# Reading a minibinder interface on a bacteriocin immunity protein

The target, a bacteriocin immunity protein from Schleiferilactobacillus harbinensis: MERKELIDLLKQMQFNQPNEKSMIDESIAALTAGNNVHQVLMNLGLQLNKLAVSRKISPEGLKLYMRLIKANQPTRSEAFGLSTLSWFPK

The starting design, a 77-residue minibinder: SLEYIEEAIKEIIEIAKENGADKELIKTLELNLQVVEELKEKAEEESEEAREEEEELAELLLQFSMQILPYILNQNQ

Backbone model:
């Protein structure tokens, strides 16, 4: 996912919970500042994961979490390395 | 199956520890495993529809856990 596409996605989503809004605003600021896109995606995913496992994630937060997981797919090289694990889906 | 997902996350945790993953990443993986274990116990007592909901959450947690592995490996390169 490209930087502009991710910024547009984050800006179009609306969050009622202040902690989720803060996560989004910080992520947009990091992307605008030129930070690595993969790093920003992973950091945001980690924060949303924390909300999900503690059952504090809003429906909008869960929707974003699912979209980020889909957008942060491993590279072809990384996917090949993962496919050598005994548990990896065929 | 929730048992497959549970075992997969356990293996992800071992690999992450062997590769020197940050403590926060290990904690994240361990929390994901704990939640999957809870979903597995709940699903054993529920209807097929309720199991589907637990399986969907567990799948999301596995998919995110799988994304942590290449992130750790790239961080160490």
């Amino acid at each position: 996912m490209e930087r502009k596409e991710l910024i547009d996605l984050l800006k179009q989503m609306q969050f009622n919970q202040p902690n989720e809004k803060s996560m989004i605003d910080e992520s947009i600021a990091a992307l605008t500042a030129g930070n690595n896109v993969h790093q920003v995606l992973m950091n945001l995913g980690l924060q949303l994961n924390k909300l999900a496992v503690s059952r504090k994630i809003s429906p909008e937060g869960l929707k974003l979490y699912m979209r980020l997981i889909k957008a942060n797919q491993p590279t072809r090289s990384e996917a090949f390395g993962l496919s050598t694990l005994s548990w990896f889906p065929k | 199956s929730l048992e497959y997902i549970e075992e997969a996350i356990k293996e992800i945790i071992e690999i992450a520890k062997e590769n020197g993953a940050d403590k926060e990443l290990i904690k994240t993986l361990e929390l994901n495993l704990q939640v999957v274990e809870e979903l597995k116990e709940k699903a054993e007592e529920e209807s097929e529809e309720a199991r589907e909901e637990e399986e969907e959450l567990a799948e999301l947690l596995l998919q995110f856990s799988m994304q942590i592995l290449p992130y750790i490996l790239n961080q160490n390169q």

The site combines a helical surface of the target, including M42, L46, N49, V53, Y65 and I69, with a loop running from L85 to F88. At the start, binder helix 1 lies against that loop, helix 2 crosses the target's L46, N49 and V53, and helix 3 reaches both regions.

All structures here are computed, as is every verdict on whether a replacement strengthens, weakens or preserves binding; nothing is measured. Each round starts from the best design so far, called the baseline.

## Around the edges of the site

Round 1 makes E38→S in binder helix 2. Honestly, the mutant looks like a wash in the prediction. Neither glutamate nor serine keeps a steady contact with the target, which probably explains why removing the charge matters so little. The baseline keeps E38.

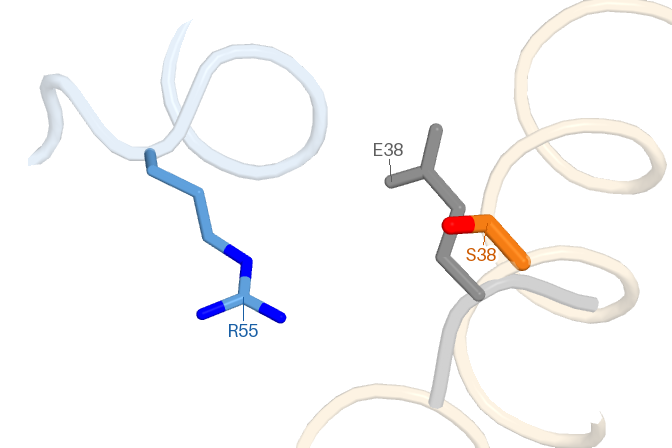
E38→S near the target's R55, with the old side chain in gray, the new one in orange and target residues in blue. In every panel, a dashed line is a polar contact in that particular model; the description keeps to bonds found in a majority of the models.

Round 2 makes L69→F in helix 3. In this variant, predicted recognition of the target is far poorer than in the baseline. The leucine rests against the target's L82, whereas the variant cannot be placed reliably on the target. Both side chains are hydrophobic, so the trouble may be the size and rigidity of the ring. The leucine stays.

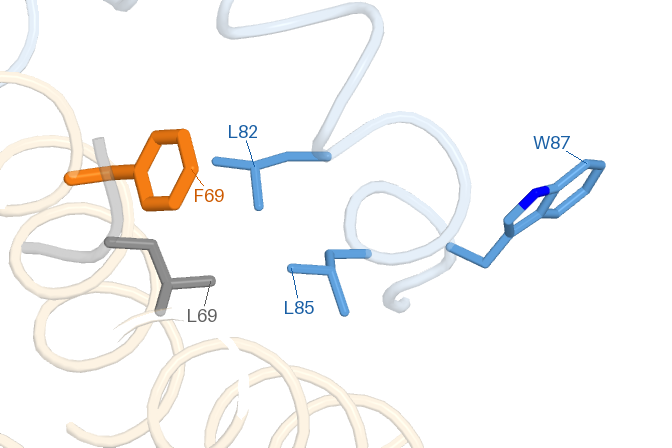
L69→F with the target's L82, L85 and W87.

Round 3 combines A8→G/Y71→I. Checked in silico, the pair looks like a downgrade. In helix 1, A8 sits against the target's W87, which glycine only grazes. In helix 3, Y71 contacts the target's Q39 and M42 and hydrogen-bonds to Q39; isoleucine keeps only M42. Binder I12 also loses W87, and binder L25 and T28 lose the target's L46. A more flexible helix or the missing phenol could each contribute, and neither replacement is kept.

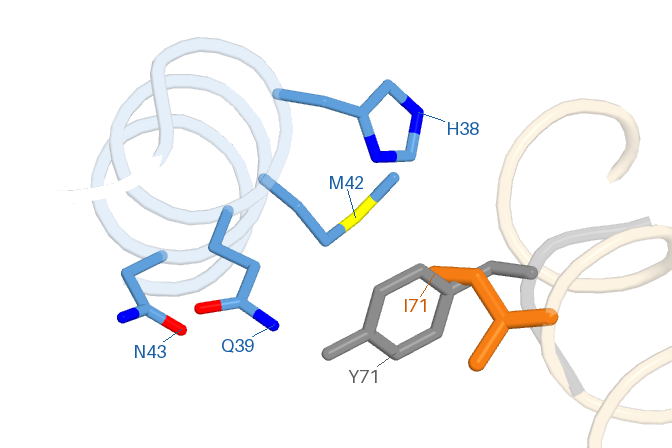
Y71→I with the target's H38, Q39, M42 and N43.

## The helical surface and the neighboring loop

Round 4 makes L61→A in helix 3. On this prediction, it would make binding much weaker. The leucine touches the target's V53, and with alanine no dependable binding arrangement emerges. A methyl group is probably too short to fill the same hydrophobic space, so the baseline stands.

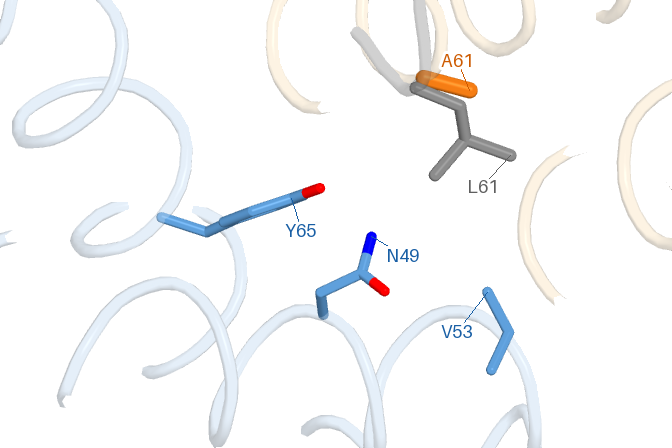
L61→A, laid onto the baseline's pose, with the target's N49, V53 and Y65.

Round 5 makes L25→G in helix 2. As modelled, this renders the binder far less sticky toward the target. L25 covers the target's L46, while the variant's position is uncertain. Glycine removes a nonpolar side chain and tends to destabilize helices, and either effect could be responsible. L25 is retained.

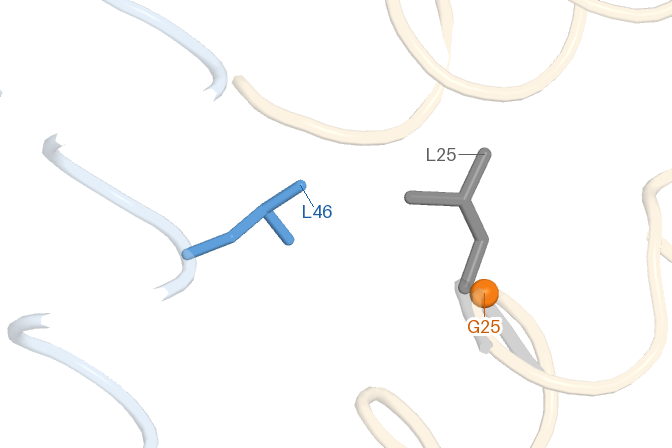
L25→G, laid onto the baseline's pose, with the target's L46.

Round 6 combines E11→H/E38→W. Honestly, the computed result looks like a large step backward. Binder E11 lies against the target's W87 and hydrogen-bonds to both S86 and W87, while E38 has no steady partner. The variant yields no trustworthy complex. Losing those hydrogen bonds is a plausible cause, but tolerance of serine at position 38 says little about a bulky tryptophan. Both replacements are dropped.

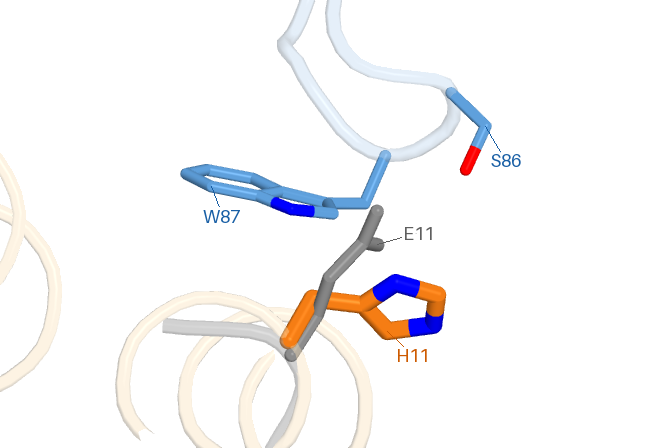
E11→H, laid onto the baseline's pose, with the target's S86 and W87.

Round 7 makes F64→L in helix 3. Predicted recognition of the target is much poorer than in the baseline. The phenylalanine nestles among the target's M42, G45, L46, N49, Y65 and I69; with leucine, the binder has no clear placement. Because G45 lacks a side chain, it likely leaves a hollow that a broad, flat ring fills better than a branched aliphatic group. F64 stays.

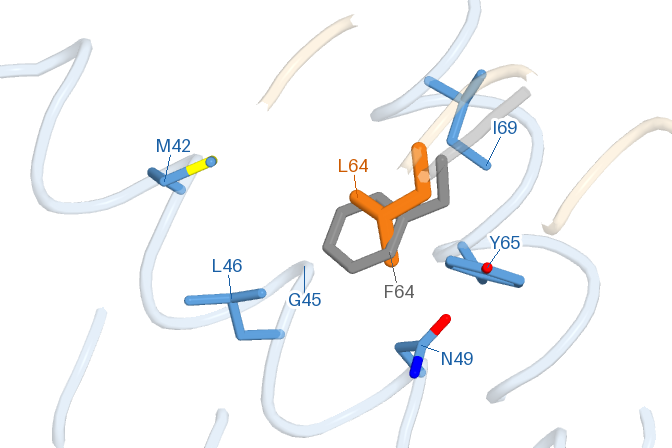
F64→L with the target's M42, G45, L46, N49, Y65 and I69.

Round 8 makes L61→Q. Checked in silico, it looks like a severe downgrade. The baseline's contact with the target's V53 gives way to a complex too uncertain to read. Glutamine has the length that alanine lacks but ends in a polar amide, so this position appears to need both bulk and hydrophobicity. The baseline is unchanged.

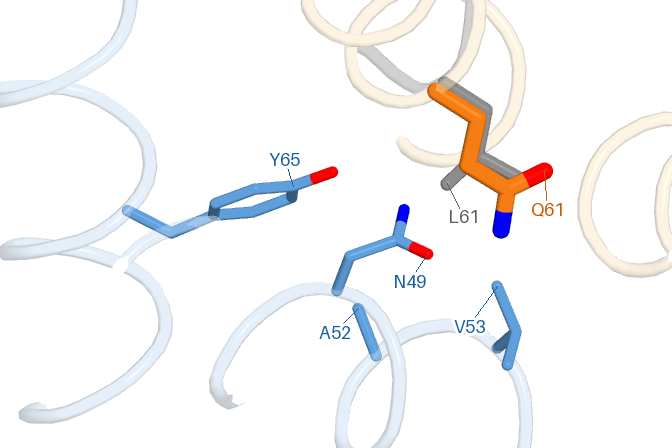
L61→Q with the target's N49, A52, V53 and Y65.

Round 9 makes L31→T in helix 2. On this prediction, it would make binding stronger. Threonine, like leucine, rests on the target's V53. Elsewhere, binder Y4 gains a hydrogen bond to the target backbone at F88, while binder P70 loses the target's L82 and Y71 loses its hydrogen bond to Q39. This mixed exchange does not clearly explain the gain. T31 enters the baseline.

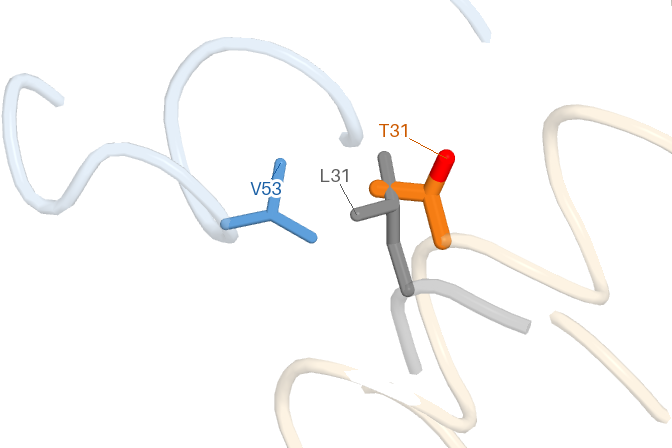
L31→T with the target's V53.

Round 10 combines E11→K/F64→I. In the model, the pair leaves the binder much less sticky toward the target. E11 has no steady contact in this baseline, whereas F64 still occupies the hollow around the target's G45. The variant cannot be positioned with confidence. Given round 7, the missing ring is the likelier cause, though the charge reversal may contribute. Neither is carried forward.

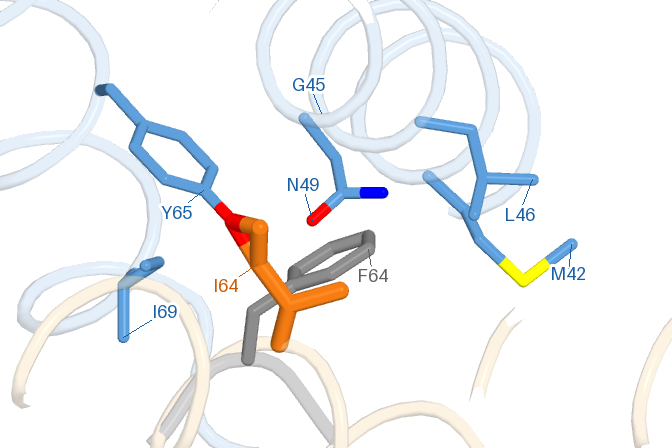
F64→I with the target's M42, G45, L46, N49, Y65 and I69.

## Along helix 3 and its neighbors

Round 11 combines L57→F/M66→K, both in binder helix 3. Honestly, this mutant looks like an improvement in the prediction. L57 contacts the target's R55, and phenylalanine settles against A52 instead. Binder M66 contacts the target's F88, while lysine merely brushes L82. The target's I69 gains binder L60 and loses binder Q63, and the hydrogen bond from Y4 disappears. The new ring may cover the small A52 well, but the two effects cannot be separated. Both replacements join the baseline.

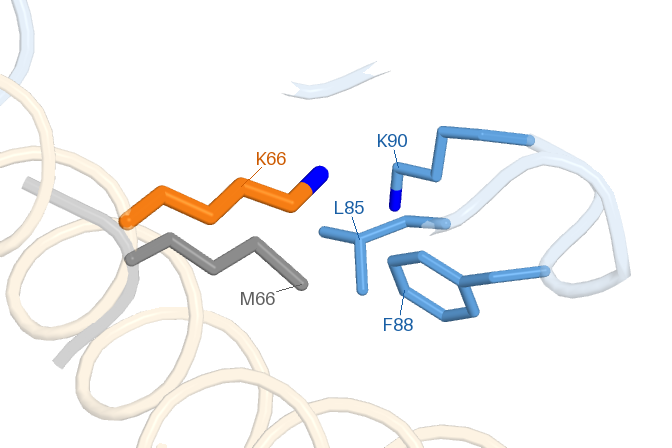
Binder M66→K with the target's L85, F88 and K90.

Round 12 combines Y4→V/T31→M. In this variant, predicted recognition is about equal to that of the baseline. Position 4 has no steady contact before or after. At position 31, threonine sits against the target's V53 and methionine hardly meets it. With a long side chain tolerated in this pair, round 9 cannot simply be read as a preference for small residues. Y4 and T31 remain.

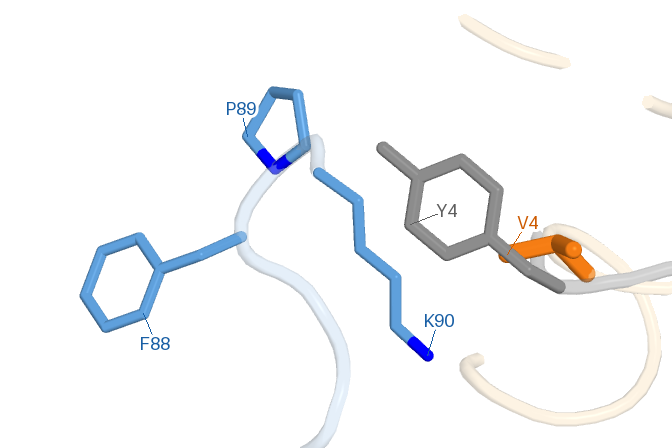
Y4→V with the target's F88, P89 and K90.

Round 13 makes Y71→E. Checked in silico, it looks like a downgrade. In this baseline, tyrosine lies against the target's H38, Q39 and M42 and again hydrogen-bonds to Q39. Glutamate keeps H38 and M42 and forms a hydrogen bond to H38, but gives up Q39; binder T28 also loses the target's L46. The new bond apparently does not make up for the ring's wider coverage, so Y71 stays.

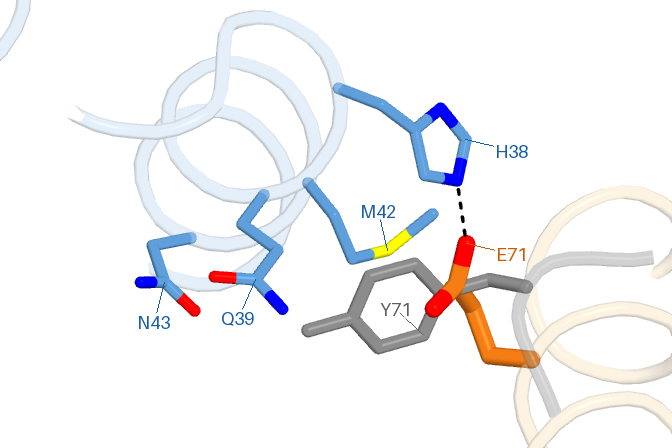
Y71→E with the target's H38, Q39, M42 and N43.

Round 14 combines Y4→V/F64→V. On this prediction, binding would be far weaker. Y4 has no lasting contact to lose, F64 fills its usual hollow, and the variant finds no convincing fit. Since round 12 tolerates V4, suspicion falls on position 64, where valine offers even less surface than leucine or isoleucine. The baseline stands.

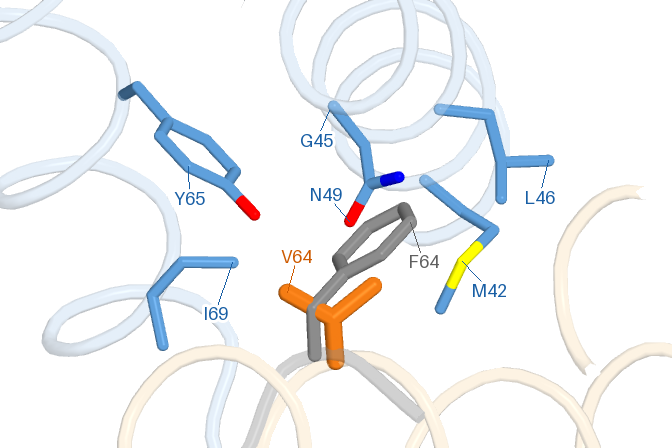
F64→V with the target's M42, G45, L46, N49, Y65 and I69.

Round 15 makes E54→F in helix 3. As modelled, this renders the binder stickier toward the target. Glutamate has no steady partner, whereas phenylalanine meets the target's L85 and the pose shifts. Binder F57 gains L85 and W87, and binder V35 also gains W87. In exchange, binder L61 leaves the target's V53, and Q67 loses its hydrogen bond to the target backbone at N72. The gain plausibly comes from a nonpolar cluster forming around the loop. F54 joins the baseline.

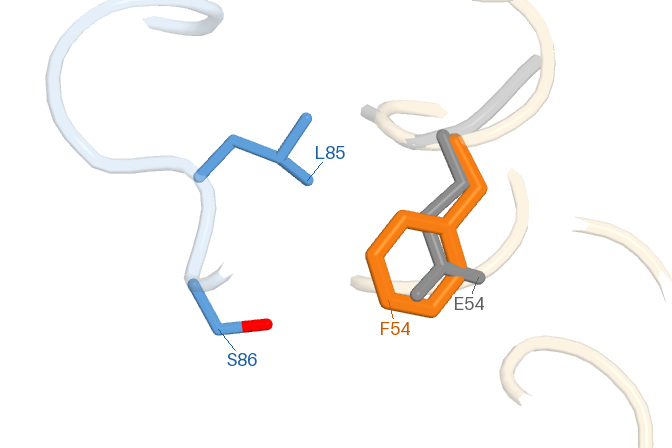
E54→F with the target's L85 and S86, the earlier binder laid onto the variant's pose.

Round 16 makes Q67→M in helix 3. Honestly, the modelled mutant looks like a step backward. Glutamine touches the target's I69 and hydrogen-bonds to its backbone; methionine touches I69 and N72 but lacks the amide for that bond. The pose shifts: binder Y4 meets W87 and L61 regains V53, while V35 loses W87 and F57 loses both L85 and W87. The hydrogen bond may therefore help hold the arrangement that engages the loop. Q67 is retained.

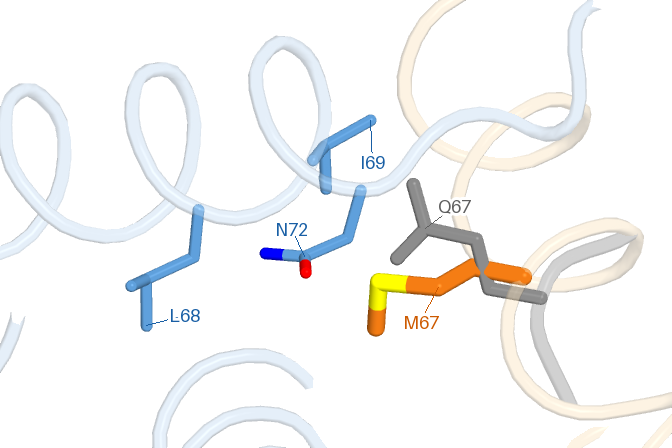
Q67→M with the target's L68, I69 and N72, the earlier binder laid onto the variant's pose.

## The interface as a whole

The best design carries L31→T/E54→F/L57→F/M66→K and is predicted to bind far better than the starting design. Its interface is modelled with confidence, and the contacts come from helices 2 and 3.

Its sequence: SLEYIEEAIKEIIEIAKENGADKELIKTLETNLQVVEELKEKAEEESEEAREEFEEFAELLLQFSKQILPYILNQNQ

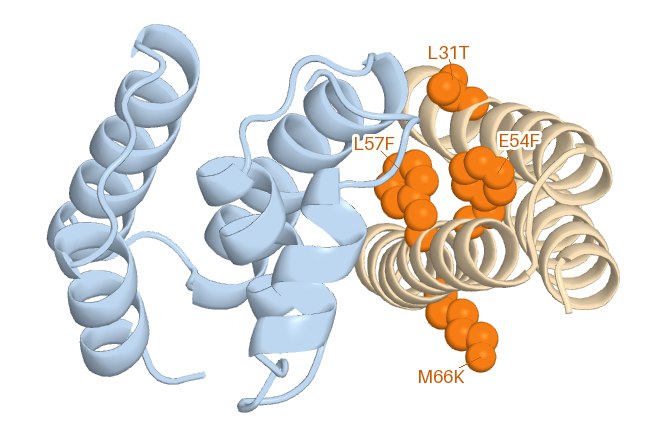
The whole final complex, with the target in pale blue, the binder in pale orange and side chains that differ from the start as orange spheres.

On the target's helical surface, the predictions favor an aromatic ring at binder position 64, in the hollow around G45. Binder L25 covers the target's L46, binder L60 covers its Y65, M66 and I69, and binder T31 and V35 meet V53. Polar groups belong where they have partners: binder N32 bonds to the target's N49, Q67 to the backbone of I69, and Y71 to Q39, with its ring also covering H38 and M42.

At the target's loop, the predictions favor nonpolar side chains, with binder F54 and F57 against L85, and V35, L39 and F57 against W87. The benefit of F57 is seen only together with K66, and the roles of N32, V35, L39 and L60 rest on contacts alone. Binder K42 sits near the target's R55, a possible repulsion that remains untested.

The predictions argue against smaller aliphatic residues at binder position 64, glycine at 25, methionine at 67 and glutamate at 71. They also disfavor alanine or glutamine at 61 and phenylalanine at 69, at least in the starting pose, where both of those leucines touch the target.